# Fitting a minibinder to a YgiT-type zinc finger protein

This site on a bacterial YgiT-type zinc finger protein posed a mixed chemical problem: an 84-residue minibinder had to cover hydrophobic side chains, satisfy exposed backbone groups, and sit beside both acidic and basic loops. All structures and effects here were computed rather than measured, by comparing how well predicted interfaces scored.

Target sequence: MYGYRCEFCEGTVTPKKVSREAFKHKKGFIILEDIIIGVCDACGSRYYSADILHAVNAIANGTKPFERIEKIPVAHLSAS

Starting binder: NKEEFVRVANERADKIMRYFDERGRVTAGELMIYMLIDQADLYDSAREMARLLEEMIEELRSKVSKRVLEIAEELYRELKRLAQ

Co-folded model of the target and the binder:
């Protein structure tokens, strides 16, 4: 699954286990815990398996369950 | 009209997802472009969606595969046509 050449440079995409990975969705974020992602050892590009994307999309669309909802602070950084 | 540009966008999102399935992986930049396209029903007009898509293509050109970029640019051109 990993060990493939980066699509953007000469580096190698290697596995990295992450405890939490946030996936940006227009209406907010989906967090997956304890997943393996790919990271290029030269440029740092992050890669996700297509199965991860399908899971994120299904959770966002309400067709796959999630465990909990967390509130995320949102702020503007004006002249304060 | 909204139904038409949303249909066109959804067709492109499906095409991108099929490419992701064939390749078995997605970059972070490609995910961002896919999510914008897949959420076409959130935009008020083809003009608004085209503007947002153009900005994202410019930001992420160096962070997405050639195939995803081609599909995103095809959609941009179609949205511009529908915005007339």

Each mutant was built on the current lead, initially the starting binder. All mutated positions belong to the binder.

## The binder's central loop and flanking helices

Carrying Ala28Ser and Ser62Asp, the binder formed a predicted interaction that roughly matched that of the current lead. Ser28, opening helix 2, kept the backbone hydrogen bond to target Arg46 and added packing against target Tyr48, while loop position 62 only grazed target Phe8 either way. Neither mutation was kept.

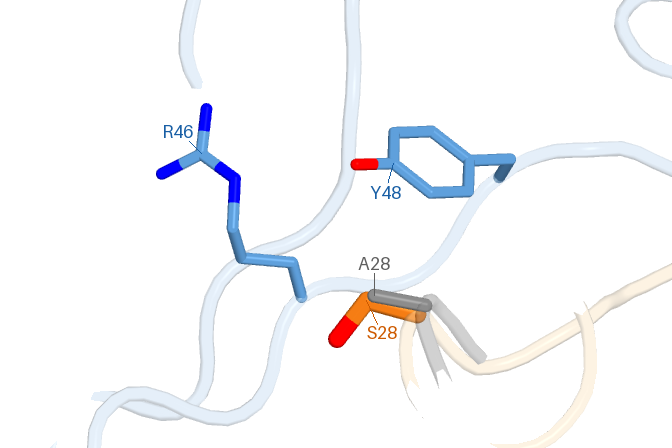
Ala28Ser beside target Arg46 and Tyr48, with the old side chain gray, the new one orange and target residues blue. In every panel, a dashed line is a polar contact in that particular model; the text follows the consensus of the predictions, so the two can differ.

The Gly24Met/Tyr34Trp variant was predicted to engage the target less strongly than the current lead did. Gly24 in the loop had made a backbone hydrogen bond with target Ala50, and Tyr34 on helix 2 had rested on target Leu53. Both mutations added bulk, but without a reliable modelled complex neither could be blamed.

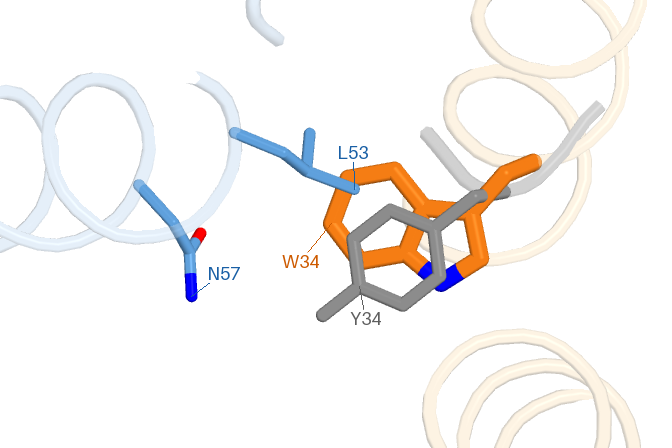
Tyr34Trp near target Leu53 and Asn57.

It seemed that Arg25Gln with Leu42Ile left predicted affinity lower. Loop residue Arg25 had lain against target Tyr4 and Tyr47 and formed a salt bridge with Glu7, while Leu42 on helix 2 had met target Lys26. Glutamine lacks arginine's charge, but the mutant's placement was too uncertain to establish a cause.

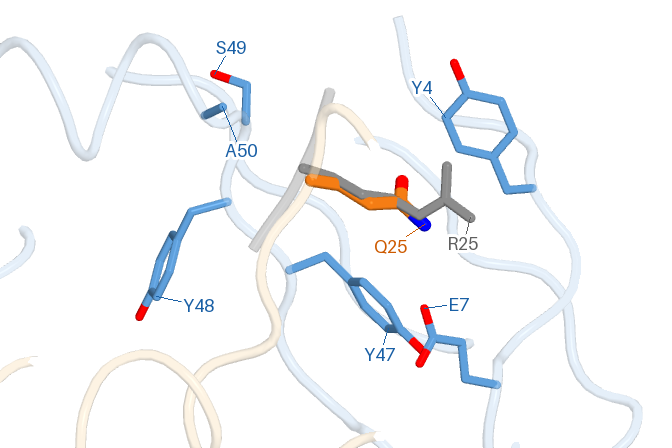
Arg25Gln among target Tyr4, Glu7 and Tyr47.

With Phe20Gln and Arg23Val in helix 1, the modelled interaction was weaker than the current lead's. Phe20 had covered target Leu53, and Arg23 had paired with target Glu7. Losing a hydrophobic contact and a charge pair together may have been costly, although no dependable pose emerged.

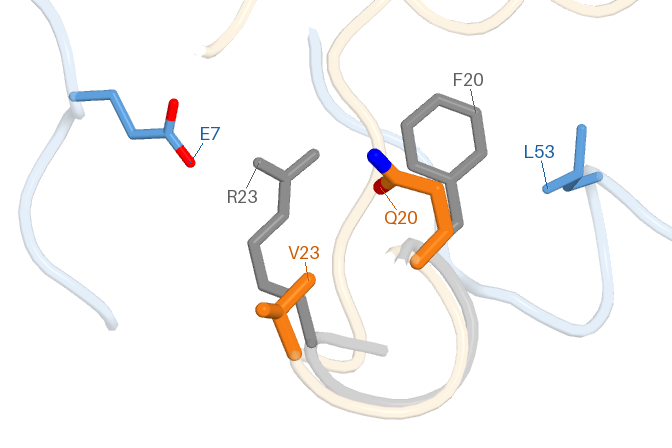
Phe20Gln and Arg23Val with target Glu7 and Leu53.

The Met17Gln/Phe20Gln variant also bound less strongly than the current lead in the prediction. Both original helix 1 residues had touched target Leu53, with Met17 also reaching target His54. Polar amides plausibly suited that leucine poorly, though their own contacts were unresolved.

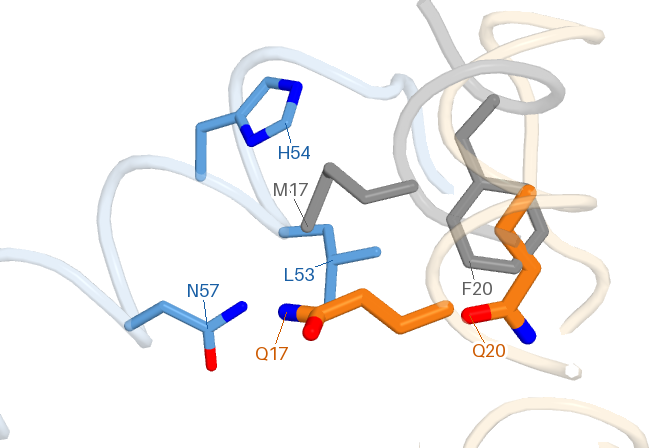
Met17Gln and Phe20Gln facing target Leu53, His54 and Asn57.

Val26Asn with Lys63Ile appeared to leave computed affinity far lower. Of these loop residues, Val26 had hydrogen-bonded backbone to backbone with target Tyr48, whereas Lys63 had only brushed target Phe8. Valine favors extended conformations, so asparagine may have unsettled the pairing, but no trustworthy pose was available to check this.

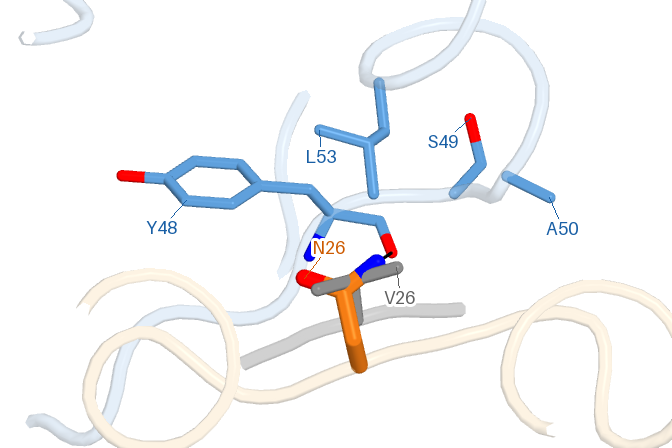
Val26Asn beside target Tyr48, Ser49, Ala50 and Leu53.

Carrying Phe20Met and Arg25Val, the binder made a weaker predicted interaction than the current lead. The ring on target Leu53 and the charge facing target Glu7 were both removed, and the replacements could not be placed reliably. The starting binder therefore remained the current lead.

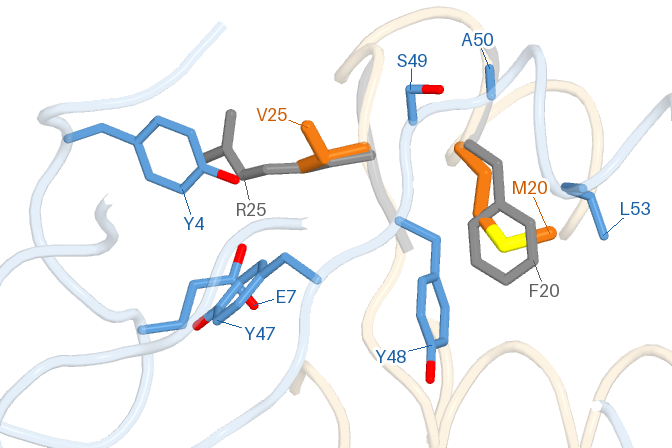
Arg25Val and Phe20Met near target Tyr4, Glu7, Tyr47 and Leu53.

The Phe20Val/Ala28Arg variant was predicted to engage the target far more strongly, and became the current lead. Val20 nestled against target Ala50 as well as Leu53. Arg28 kept the backbone bond to target Arg46, packed against Arg46 and Tyr48, and added a salt bridge to target Glu21 and hydrogen bonds to Tyr48 and the Ala22 backbone.

Elsewhere, binder Val26, Tyr34 and Met35 gained packing on target Tyr48, Asn57 and Val56 respectively, while binder Gln39 lost its packing on Lys26. Compact valine may have let the binder seat more closely, but neither mutation was tested alone.

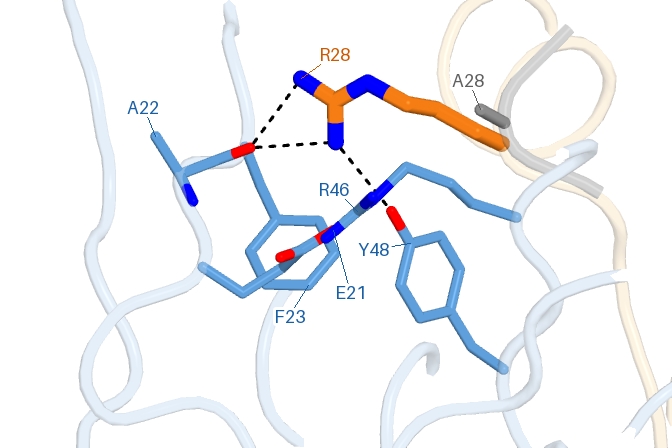
Ala28Arg among target Glu21, Ala22, Phe23, Arg46 and Tyr48.

## Around the target's helix and strands

Val20Leu with Leu31Phe seemed to leave predicted affinity far lower and was discarded. Leu20 scarcely reached target Ala50 and Leu53, while Phe31 on helix 2 retained target Phe23, Tyr48 and Leu53 and added Val56. Despite some new packing elsewhere, binder Gly24 lost its bond to Ala50, Arg25 its salt bridge to Glu7, and Arg28 its bond to Ala22. The larger side chains may have shifted the binder out of position.

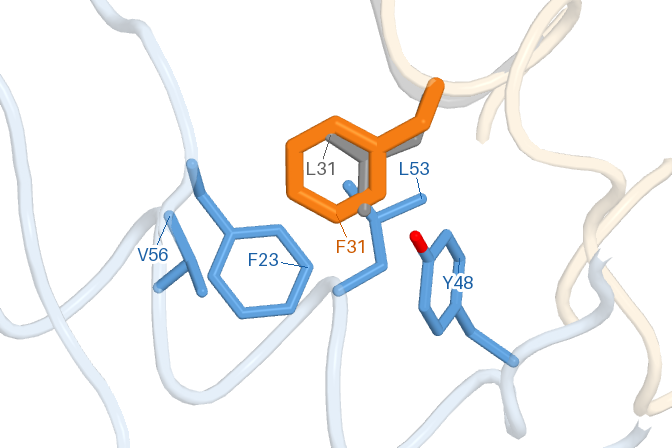
Leu31Phe against target Phe23, Tyr48, Leu53 and Val56.

With Met32Glu and Asp38Ala in helix 2, the modelled interaction was stronger than the current lead's, and both were carried forward. Position 32 had no stable target contact before or after, and position 38 only skimmed target Asn57. Binder Met35 gained packing on Asn57, but the contacts otherwise explained little.

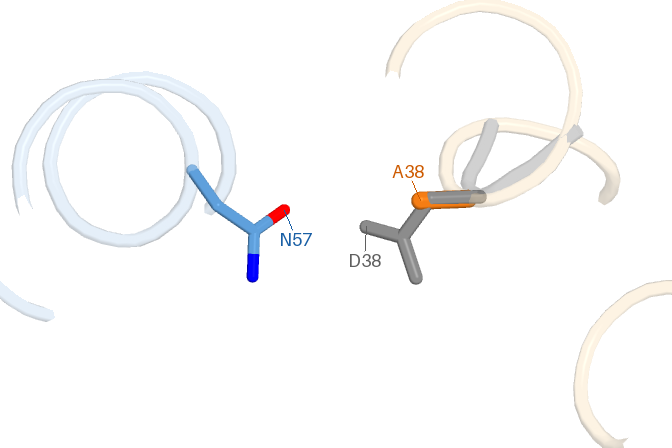
Asp38Ala near target Asn57.

The Arg28Ser/Met35Glu variant was computed to engage far less strongly than the current lead and was dropped. Ser28 retained only the backbone bond to target Arg46 and packing on Tyr48. Met35 on helix 2 had lain against target His25, Val56 and Asn57, whereas Glu35 made only glancing contacts, and neighboring interactions loosened. A carboxylate probably suited this partly hydrophobic spot poorly, though its effect was not isolated.

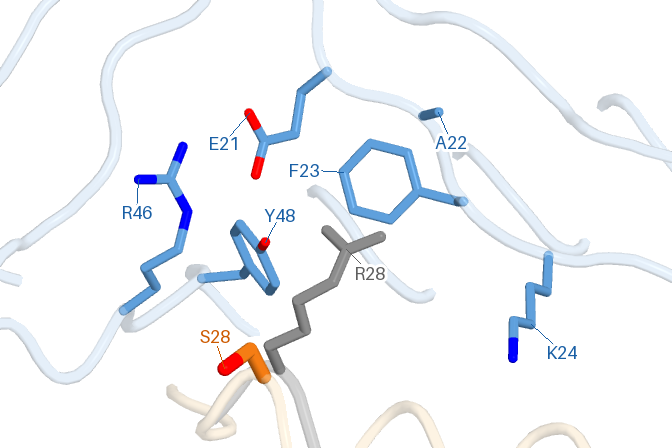
Arg28Ser near target Glu21, Ala22, Arg46 and Tyr48.

## Toward the target's charged loops

Thr27Phe with Glu30His appeared to leave expected affinity far lower, so neither was retained. Loop residue Thr27 had fitted against target Phe8 and Tyr47, while Glu30 on helix 2 had sat near the like-charged target Glu7. Crowding by phenylalanine may have outweighed any relief of repulsion, but the complex could not be modelled with confidence.

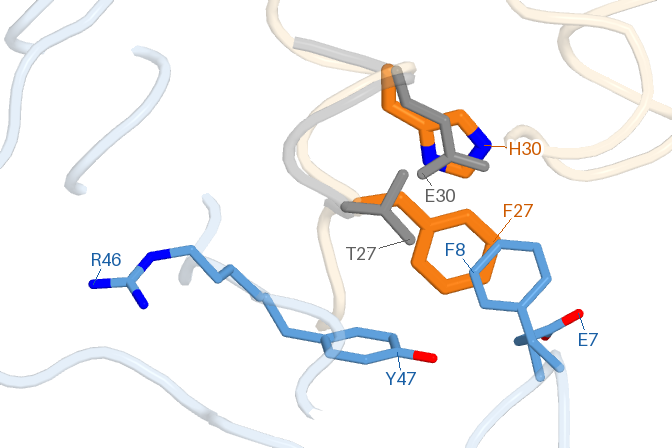
Thr27Phe and Glu30His with target Glu7, Phe8, Arg46 and Tyr47.

Carrying Arg25Gln and Leu31Ile, the binder roughly matched the current lead in predicted strength and did not replace it. Gln25 stayed on target Tyr4 and exchanged the Glu7 salt bridge for a hydrogen bond, while Ile31 preserved packing on target Phe23, Tyr48 and Leu53. In this background, a charge at position 25 looked dispensable.

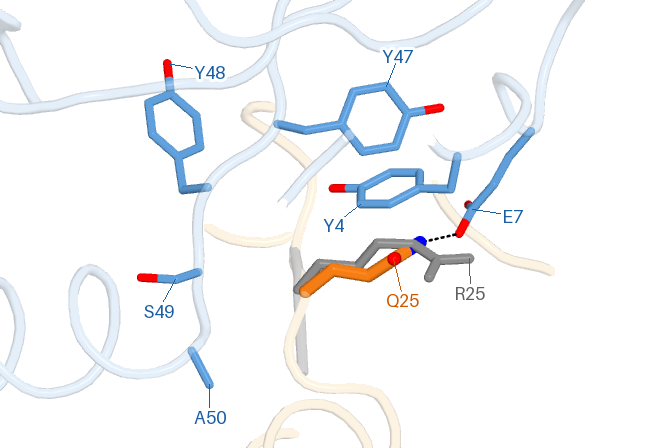
Arg25Gln beside target Tyr4, Glu7 and Tyr47.

The Ala38Val/Gln39Tyr variant engaged less strongly than the current lead in the model and was set aside. Position 38 still hardly met target Asn57. Gln39 on helix 2 had hydrogen-bonded to target His25 and the Lys26 backbone, whereas Tyr39 merely grazed Asn57 and Ala60. Losing those bonds, along with binder Met35's packing on Asn57, offered a likely explanation.

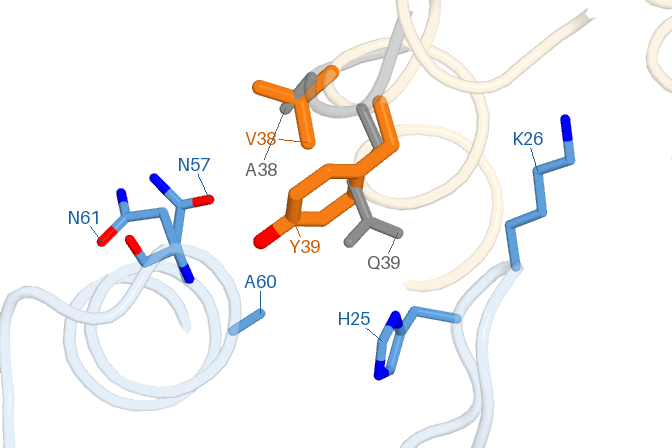
Gln39Tyr and Ala38Val near target His25, Lys26, Asn57 and Ala60.

Leu42Asp with Ser62Phe seemed to leave predicted affinity about where it was, and the current lead stood. Asp42 stayed against target Lys26 and traded packing on Lys27 for a salt bridge, perhaps an even exchange given the cost of desolvating charges. Phe62 remained marginal to target Phe8.

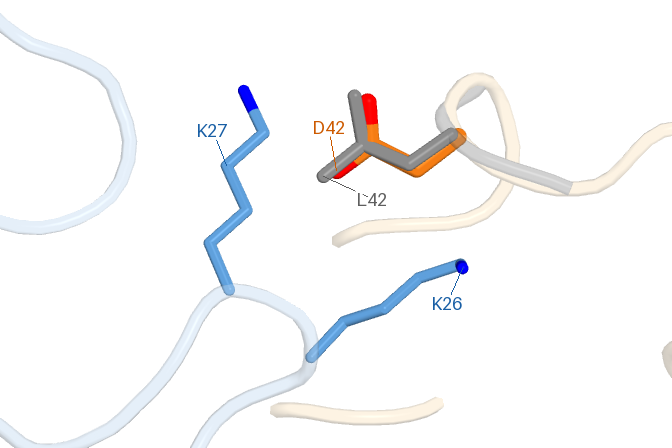
Leu42Asp beside target Lys26 and Lys27.

With Gly24Met and Arg28Ala, the binder formed a stronger predicted interaction than the current lead, and both were kept. Met24 lost glycine's backbone bond to target Ala50 and only brushed Ser49 and Ala50. Ala28 held the backbone bond to target Arg46 and packing on Tyr48 but shed arginine's other contacts, and binder Arg25 lost its salt bridge to Glu7. These losses did not explain the gain, but they suggested that arginine was not essential at position 28.

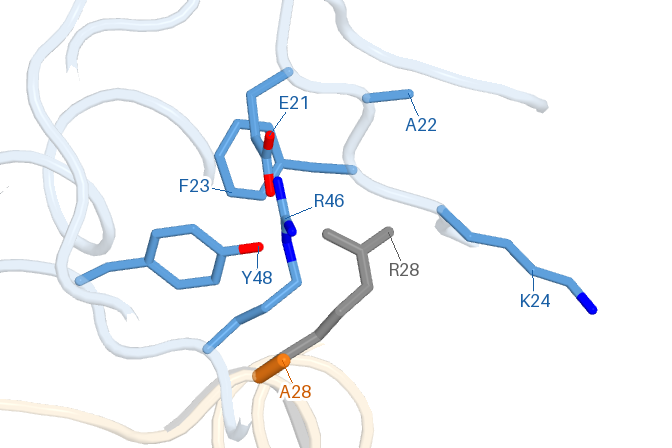
Arg28Ala near target Glu21, Ala22, Arg46 and Tyr48.

## The interface as a whole

That last mutant was the best overall, with far stronger predicted binding than the start. Its net mutations were Phe20Val, Gly24Met, Met32Glu and Asp38Ala.

Final binder: NKEEFVRVANERADKIMRYVDERMRVTAGELEIYMLIAQADLYDSAREMARLLEEMIEELRSKVSKRVLEIAEELYRELKRLAQ

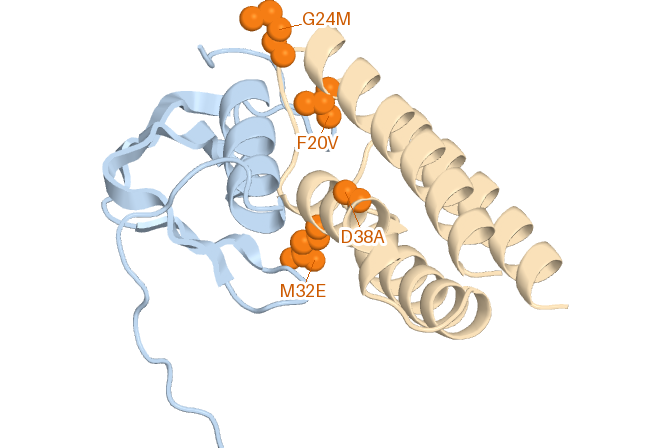
The final complex, with the target pale blue, the binder pale orange and side chains that differ from the start as orange spheres.

The predictions favored backbone pairing from binder positions 26 and 28 to target Tyr48 and Arg46, with valine at 26, a small threonine at 27, and alanine sufficient at 28. Around target Leu53 they favored hydrophobic cover from binder Met17, a compact Val20, Tyr34, and leucine or isoleucine at 31, with Met35 reaching target Val56. At the polar rim, binder Asp21, Arg23 and Gln39 partnered target His54, Glu7 and His25 respectively, while new salt bridges were not consistently rewarded.

Because the mutations came in pairs, the warnings are tentative: the predictions disfavored mutants with polar residues at 17, 20 or 26, an acid at 35, or bulky rings at 27, 31 or 39.